The target is a DUF4468 domain-containing protein from Spirosoma, and the sequence used here may cover just one domain of it.

Target sequence: MNRFLLLFLCIVLSQNVNAQWRLIYQSKDILAEEADTTNKITSIQSRGALSKYLVVHSGSQQKTLVPKKAIWGYIDGNNRLWRSYNKEFYQVINYNGGWVEYGITRLVPGRPSQSFNLQLFSRTLDSRVYSNWMKAMGDLSQNYIVR

Its binding site combines exposed hydrophobic side chains with plenty of positive charge. One loop presents Leu50, flanked by Arg47, Ser51 and Lys52. A second patch runs from Tyr85 to Tyr90, and a third pairs the strand residues Arg106, Phe116 and Leu118 with a loop carrying Val108, Pro109 and Arg111.

The binder is an 81-residue minibinder with three helices. At the outset, helix 2 lies against target Leu50, Lys87, Glu88 and Phe116, while helix 3 meets both the Leu50 and Pro109 loops.

Starting sequence: MKEIKKALDAIEEMEEDDEDPLGGVIEIFSRIFREDTLAYHKHLKDQGKSDEQVEKDVKEAQIGMFEEFKEDFEIFLEEEQ

Structure prediction before any mutation:
């Protein structure tokens, strides 16, 4: 009896931390419920900001170089959403309010105990990313039809 | 802005092969260097550091950014042959 309860708790806890790494090829695929494949991704790592590639590690020690231009972004093991933009990855904080907000925490080179935050914005999940909200909103105003 | 975006989109379509990869790398580094410098500078000022200490800390961070760029640039060169 106690062992069944313990097994149930383990199952529940594993569900709570069962965030699966997955590649997102297009922004429309973010909400797709089926992204599971036979190629279980165990981690995704950058080779650096100037690299064309993302390193994808899979199940049996398989390592694949995925072009950054081939994807919109990825979801990590903590269920955080990352957009690929200009060879960098920005964490999407919110995209339900008519614009997209991104956050990045930077480590200070040479001072490993220090970090600082950047905020970035875009009009849509596929539009240009700006460090200024007003500039991001200005891109949409140029699509306005005026008679 | 639309003309600029249209031109960039056309270049990307023509660049199935990335016709100016070095220019792209320099643009990426220049943006990161400028934006991270400004954000770090603001961060230090918000902590109440003196102008002298801010200048020193920003300079050290900029040197670190160049060191990281050199390492990343070697990877870029490997990928481009």
């Amino acid at each position: 009896m106690n062992r069944f309860l313990l097994l149930f708790l383990c199952i529940v806890l594993s569900q709570n931390v069962n965030a699966q790494w997955r590649l997102i090829y297009q922004s429309k695929d973010i909400l797709a419920e089926e992204a599971d494949t036979t190629n279980k991704i165990t981690s995704i790592q950058s080779r650096g900001a100037l690299s064309k590639y993302l390193v994808v590690h899979s199940g049996s020690q398989q390592k694949t170089l995925v072009p950054k231009k081939a994807i919109w972004g990825y979801i990590d093991g903590n269920n955080r959403l990352w957009r690929s933009y200009n060879k960098e990855f920005y964490q999407v904080i919110n995209y339900n309010g008519g614009w997209v907000e991104y956050g990045i925490t930077r480590l200070v080179p040479g001072r490993p105990s220090q970090s600082f935050n950047l905020q970035l914005f875009s009009r849509t999940l596929d539009s240009r990313v700006y460090s200024n909200w007003m500039k991001a909103m200005g891109d949409l105003s140029q699509n306005y039809i005026v008679r | 802005m639309k003309e600029i975006k249209k031109a960039l989109d056309a270049i990307e379509e023509m660049e199935e092969d990335d016709e100016d990869p070095l220019g792209g790398v320099i643009e990426i580094f220049s943006r990161i260097f400028r934006e991270d410098t400004l954000a770090y500078h603001k961060h230090l000022k918000d902590q109440g550091k003196s102008d002298e200490q801010v200048e020193k800390d920003v300079k050290e961070a900029q040197i670190g950014m160049f060191e990281e760029f050199k390492e990343d640039f070697e990877i870029f060169l490997e990928e481009e042959q």

Each design below makes one mutation in the parent, meaning the best design so far. The structures and binding effects, however plausible, are all computed rather than measured.

## Design 1: V25A

Binder Val25, in helix 2, rests against target Leu50. The V25A variant shows improved predicted binding to the target and becomes the parent. Ala25 still touches Leu50, and the binder shifts position, so the smaller side chain may let the helix settle more comfortably.

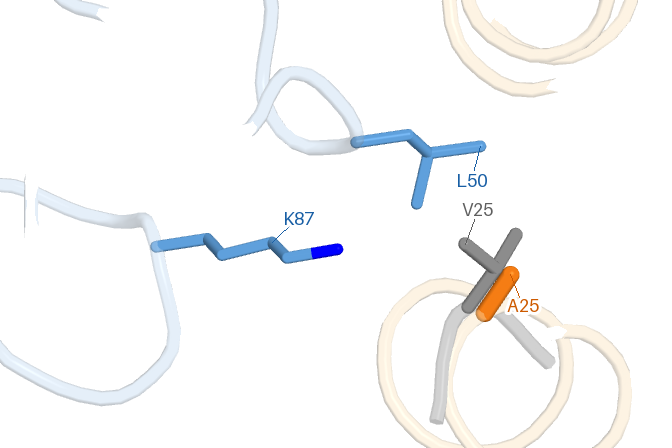
V25A beside target Leu50 and Lys87, with the old side chain in gray, the new one in orange and target residues in blue. These views use one predicted model apiece and draw its polar contacts as dashes; the description keeps to bonds found in a majority of the models.

## Design 2: E79Y

Glu79, in binder helix 3, forms a salt bridge with target Arg47, hydrogen bonds to Ser51 and the Lys52 backbone, and lies against Ser51 and Tyr53. Swap in E79Y and the binder ends up far weaker in the prediction, so Glu79 stays. The variant has no reliable placement on the target. A bulky, neutral ring probably cannot replace a carboxylate in this polar network.

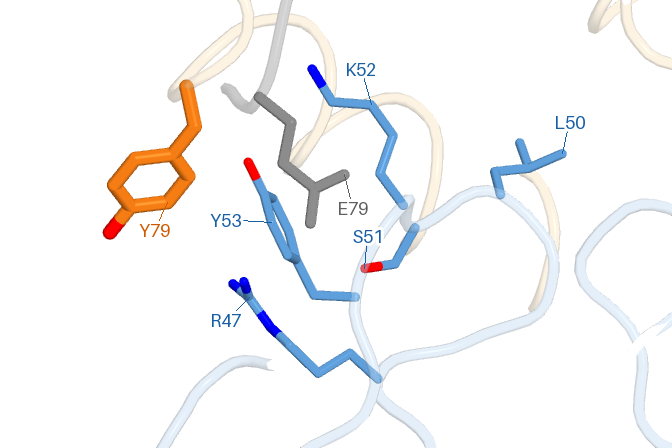
E79Y laid onto the parent's pose, with target Arg47, Leu50, Ser51, Lys52 and Tyr53.

## Design 3: F69V

Binder Phe69 meets target Leu50 from helix 3. On this prediction, F69V would make binding much weaker, and it is dropped. No trustworthy bound arrangement emerges. Valine may be too short to cover the leucine as the ring does, and it is also less at home in a helix.

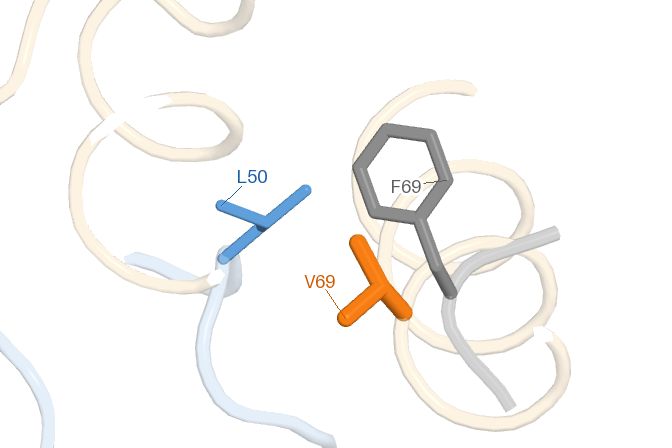
F69V with target Leu50.

## Design 4: E80S

Near the end of helix 3, binder Glu80 pairs with target Lys52. The E80S variant is predicted to bind less strongly, so the parent stands. Ser80 makes no lasting contact and the binder moves, its Glu78 gaining a salt bridge to target Arg47 while its Asp18 loses one to target Lys69. The missing charge pair with Lys52 is a likely cause.

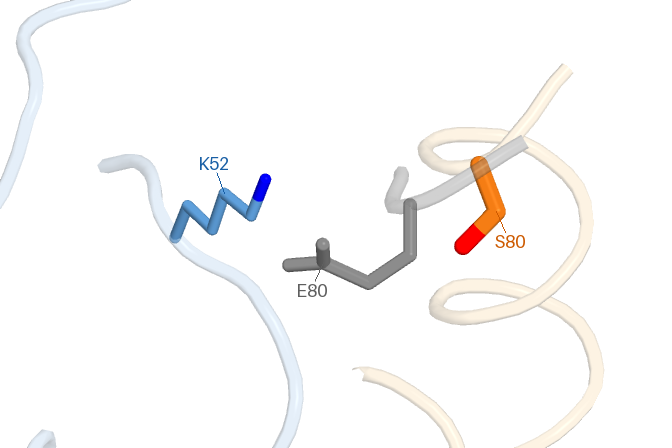
E80S with target Lys52.

## Design 5: R31M

Arg31, in binder helix 2, makes a salt bridge with target Glu88 and a hydrogen bond to Tyr90. When R31M is modeled, the complex with the target is greatly destabilized, and Arg31 is kept. The variant cannot be placed with confidence. Methionine offers much of arginine's length without its charged, hydrogen-bonding tip, which suggests that the tip matters.

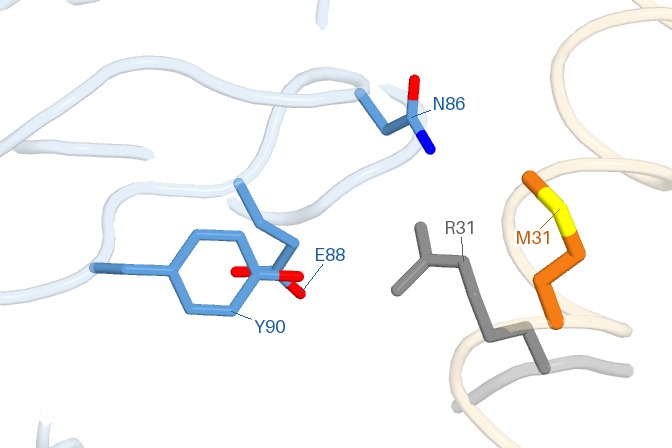
R31M with target Asn86, Glu88 and Tyr90.

## Design 6: K5R

Binder Lys5 sits in helix 1 and has no consistent contact with the target. The predicted binding call for K5R is essentially no change, and the parent keeps lysine. Arg5 finds no partner either, as might be expected of a conservative swap away from the interface.

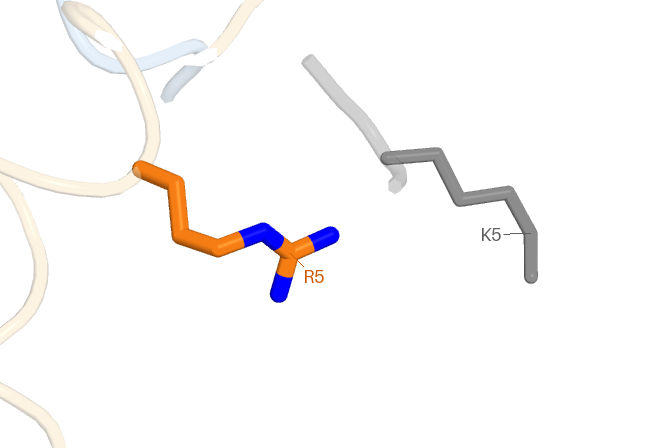
K5R with the parent laid onto the new pose and no target residue near enough to draw.

## Design 7: E27F

Glu27, in binder helix 2, has no steady partner on the target. The E27F variant shows improved predicted binding and becomes the parent, carrying V25A with it.

Phe27 only grazes target Asn86, but the binder shifts and helix 1 engages. Binder Asp9 gains a backbone hydrogen bond with target Lys135, and binder Glu12 meets target Tyr130 and hydrogen bonds to the Ser131 backbone. Meanwhile, binder Arg31 loses its salt bridge to target Glu88, and binder Tyr40 its hydrogen bond to target Gln114. The benefit may owe more to this repositioning than to the ring's own contact.

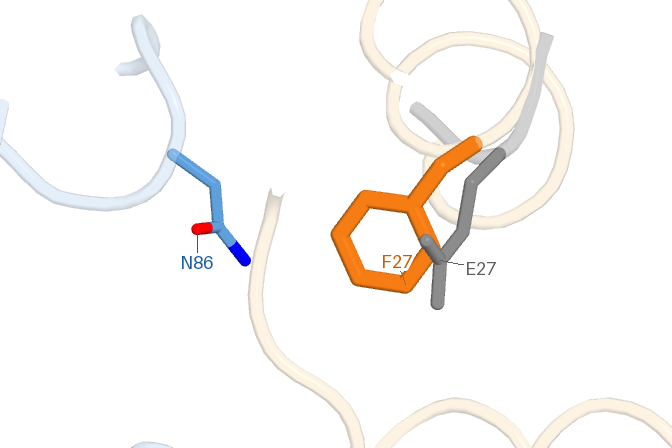
E27F with target Asn86.

## Design 8: I75V

Binder Ile75, in helix 3, leans on target Arg47. Swap in I75V and the design is expected to bind much like the parent, which is retained. Val75 just brushes target Arg47 and Ser51. Binder Glu16 and Asp18 pick up contacts with target Lys69, while binder Glu13 loses a salt bridge to target Lys135. Isoleucine's extra methyl group appears to add little.

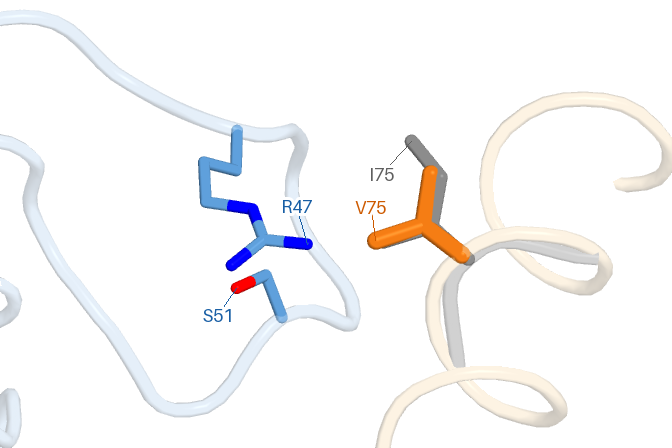
I75V with target Arg47 and Ser51.

## Design 9: E35L

Glu35, in binder helix 2, lies against target Leu118. On this prediction, E35L would make binding much stronger, and it joins V25A and E27F in the parent.

Leu35 lightly touches target Tyr90, Leu118, Leu120 and Ser131, while binder Arg31 now rests on target Tyr85 and hydrogen bonds to Tyr90. Such light contacts hardly explain so large a gain. A plausible reason is that leucine avoids the cost of stripping water from a carboxylate beside a mostly hydrophobic patch.

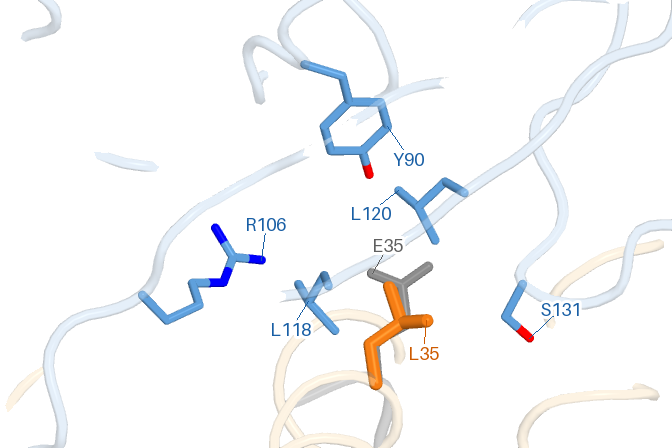
E35L with target Tyr90, Arg106, Leu118, Leu120 and Ser131.

## Design 10: R31N

In this parent, binder Arg31 lies along target Tyr85 and hydrogen bonds to Tyr90 and the Val129 backbone. The R31N variant is expected to bind far less strongly and is set aside. Asn31 scarcely reaches target Asn86. Binder Leu35 sits closer to target Leu118 and Leu120, but binder Asp9 loses its hold on target Lys135. Taken with R31M, this suggests that the position needs both length and a hydrogen-bonding tip.

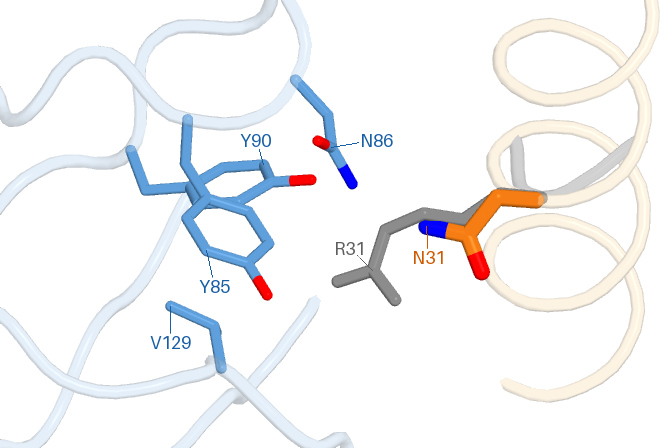
R31N with target Tyr85, Asn86, Tyr90 and Val129.

## Design 11: E68Y

Binder Glu68, in helix 3, touches target Pro109. When E68Y is modeled, the complex is largely unaffected, and the mutation is not kept. Tyr68 rests on the same proline. Aromatic rings often pair well with proline, but this one seems to offer no advantage.

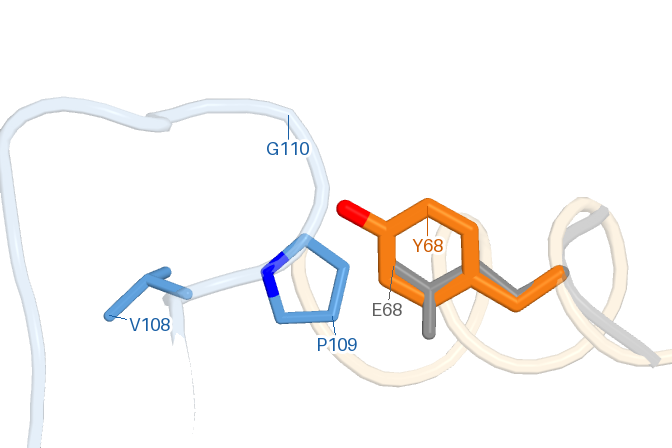
E68Y with target Val108, Pro109 and Gly110.

## Design 12: H43W

His43, in binder helix 2, sits against target Phe116. The computed binding call for H43W is no real change, so histidine stays. Trp43 contacts both Phe116 and Gln114, and binder Tyr40 regains its hydrogen bond to target Gln114. The smaller ring may already supply most of what this spot can use.

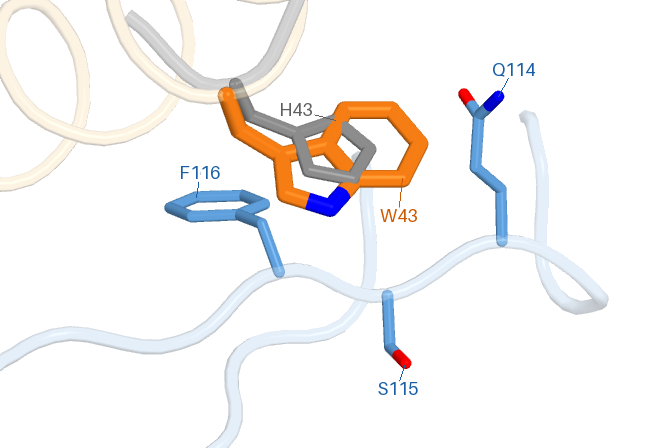
H43W with target Gln114, Ser115 and Phe116.

## Design 13: E68G

This mutation removes the side chain of binder Glu68, which lies against target Pro109. The E68G variant shows about the same predicted binding, leaving the parent in place. Gly68 has no stable target contact, while binder Glu13 gains a backbone hydrogen bond with target Arg128. With tyrosine and glycine both tolerated, this position probably contributes little.

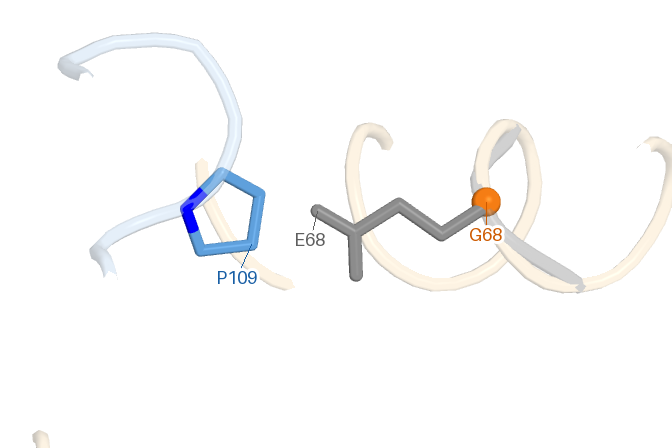
E68G with target Pro109.

## Design 14: E19D

Binder Glu19 lies in the loop between helices 1 and 2, with no regular target contact. Swap in E19D and the design is predicted to bind about as well as the parent, which carries on. Asp19 also stays free of the target, so shortening the acid presumably leaves the interface alone.

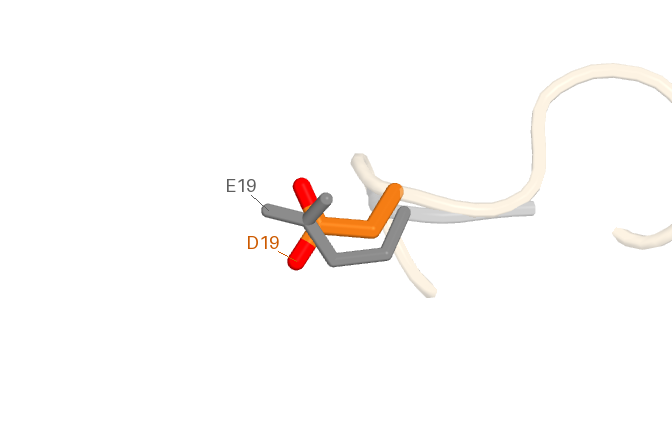
E19D, with no target residue close enough to show.

## Design 15: F69Y

Binder Phe69 still covers target Leu50, and this mutation adds a hydroxyl to its ring. The F69Y variant is predicted to bind about as strongly, and it is not adopted. Tyr69 keeps the Leu50 contact, while binder Phe27 and Leu35 settle against target Asn86 and Leu118, respectively. Set beside F69V, this points to a need for a large side chain that either ring can meet.

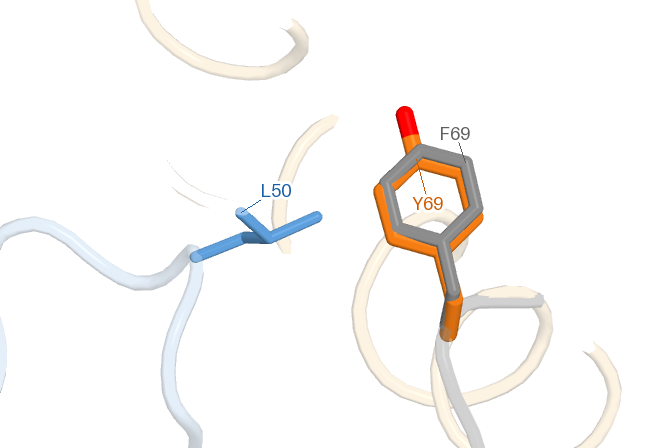
F69Y with target Leu50.

## Design 16: D72I

Asp72, one turn further along binder helix 3, also contacts target Leu50. When D72I is modeled, the complex is strongly destabilized, so Asp72 remains. There is no dependable pose to inspect, and the original contact does not explain the loss. Branched isoleucine may fit poorly against the loop, however well it matches leucine chemically.

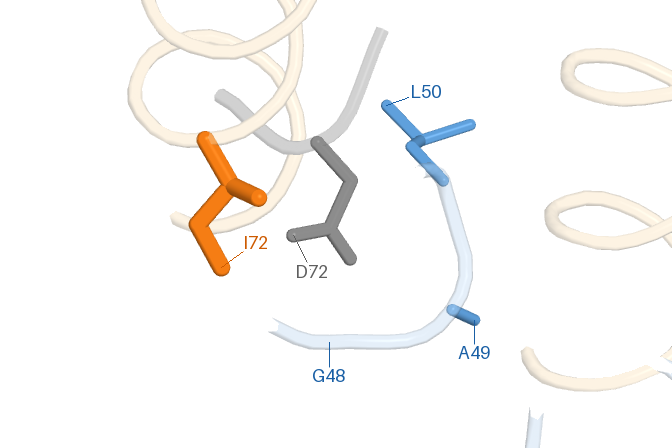
D72I with target Gly48, Ala49 and Leu50.

## Design 17: A61F

Binder Ala61, in helix 3, makes only glancing contact with target Pro109. The predicted binding call for A61F is no appreciable change, and alanine is retained. Phe61 reaches target Val108, Pro109 and Phe116. Binder Met14 gains a backbone hydrogen bond with target Arg128 and binder Leu35 closes on target Leu118 and Leu120, but binder Asp36 loses contact with Phe116. The ring may partly trade one contact for another.

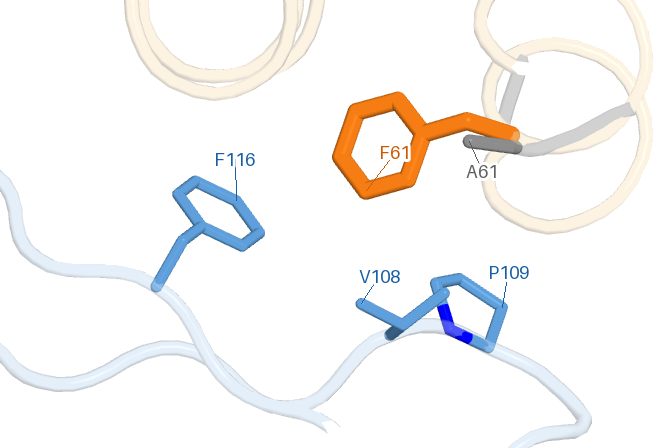
A61F with target Val108, Pro109 and Phe116.

## The overall best design

Design 9 ranks best, combining V25A, E27F and E35L, all in helix 2. It is predicted to bind far better than the starting design, and its interface is modeled with confidence.

Final sequence: MKEIKKALDAIEEMEEDDEDPLGGAIFIFSRIFRLDTLAYHKHLKDQGKSDEQVEKDVKEAQIGMFEEFKEDFEIFLEEEQ

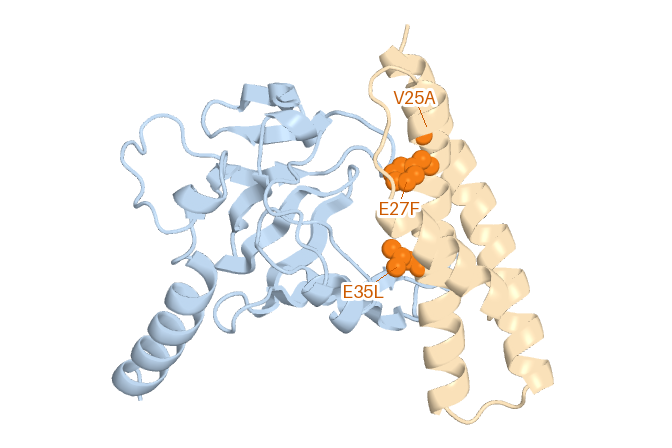
The whole final complex, with the target in pale blue, the binder in pale orange and the side chains changed by V25A, E27F and E35L as orange spheres.

## What this target wants from a binder

Around target Leu50, the predictions favor a carefully sized fit: a small alanine at binder position 25, an aromatic ring at 69 and aspartate at 72. Next door, they favor glutamates at binder positions 79 and 80, which meet the positive charges of target Arg47 and Lys52.

Along helix 2, they favor arginine at 31, reaching target Tyr90 and the Val129 backbone, and leucine over glutamate at 35, facing target Leu118 and Leu120. Phenylalanine at 27 also helps, perhaps indirectly. Binder Asp36, Ala39, Tyr40 and His43 cover target Phe116, and binder Asp57 and Glu60 pair with target Arg111, though of these only His43 is varied here.

The predictions argue against shrinking binder position 69 to valine, putting isoleucine at 72, or giving up the charged side chains at 31, 79 and 80. Larger rings at 43, 61 and 68 are tolerated but bring no predicted gain, so added contact alone is a poor guide to a better binder.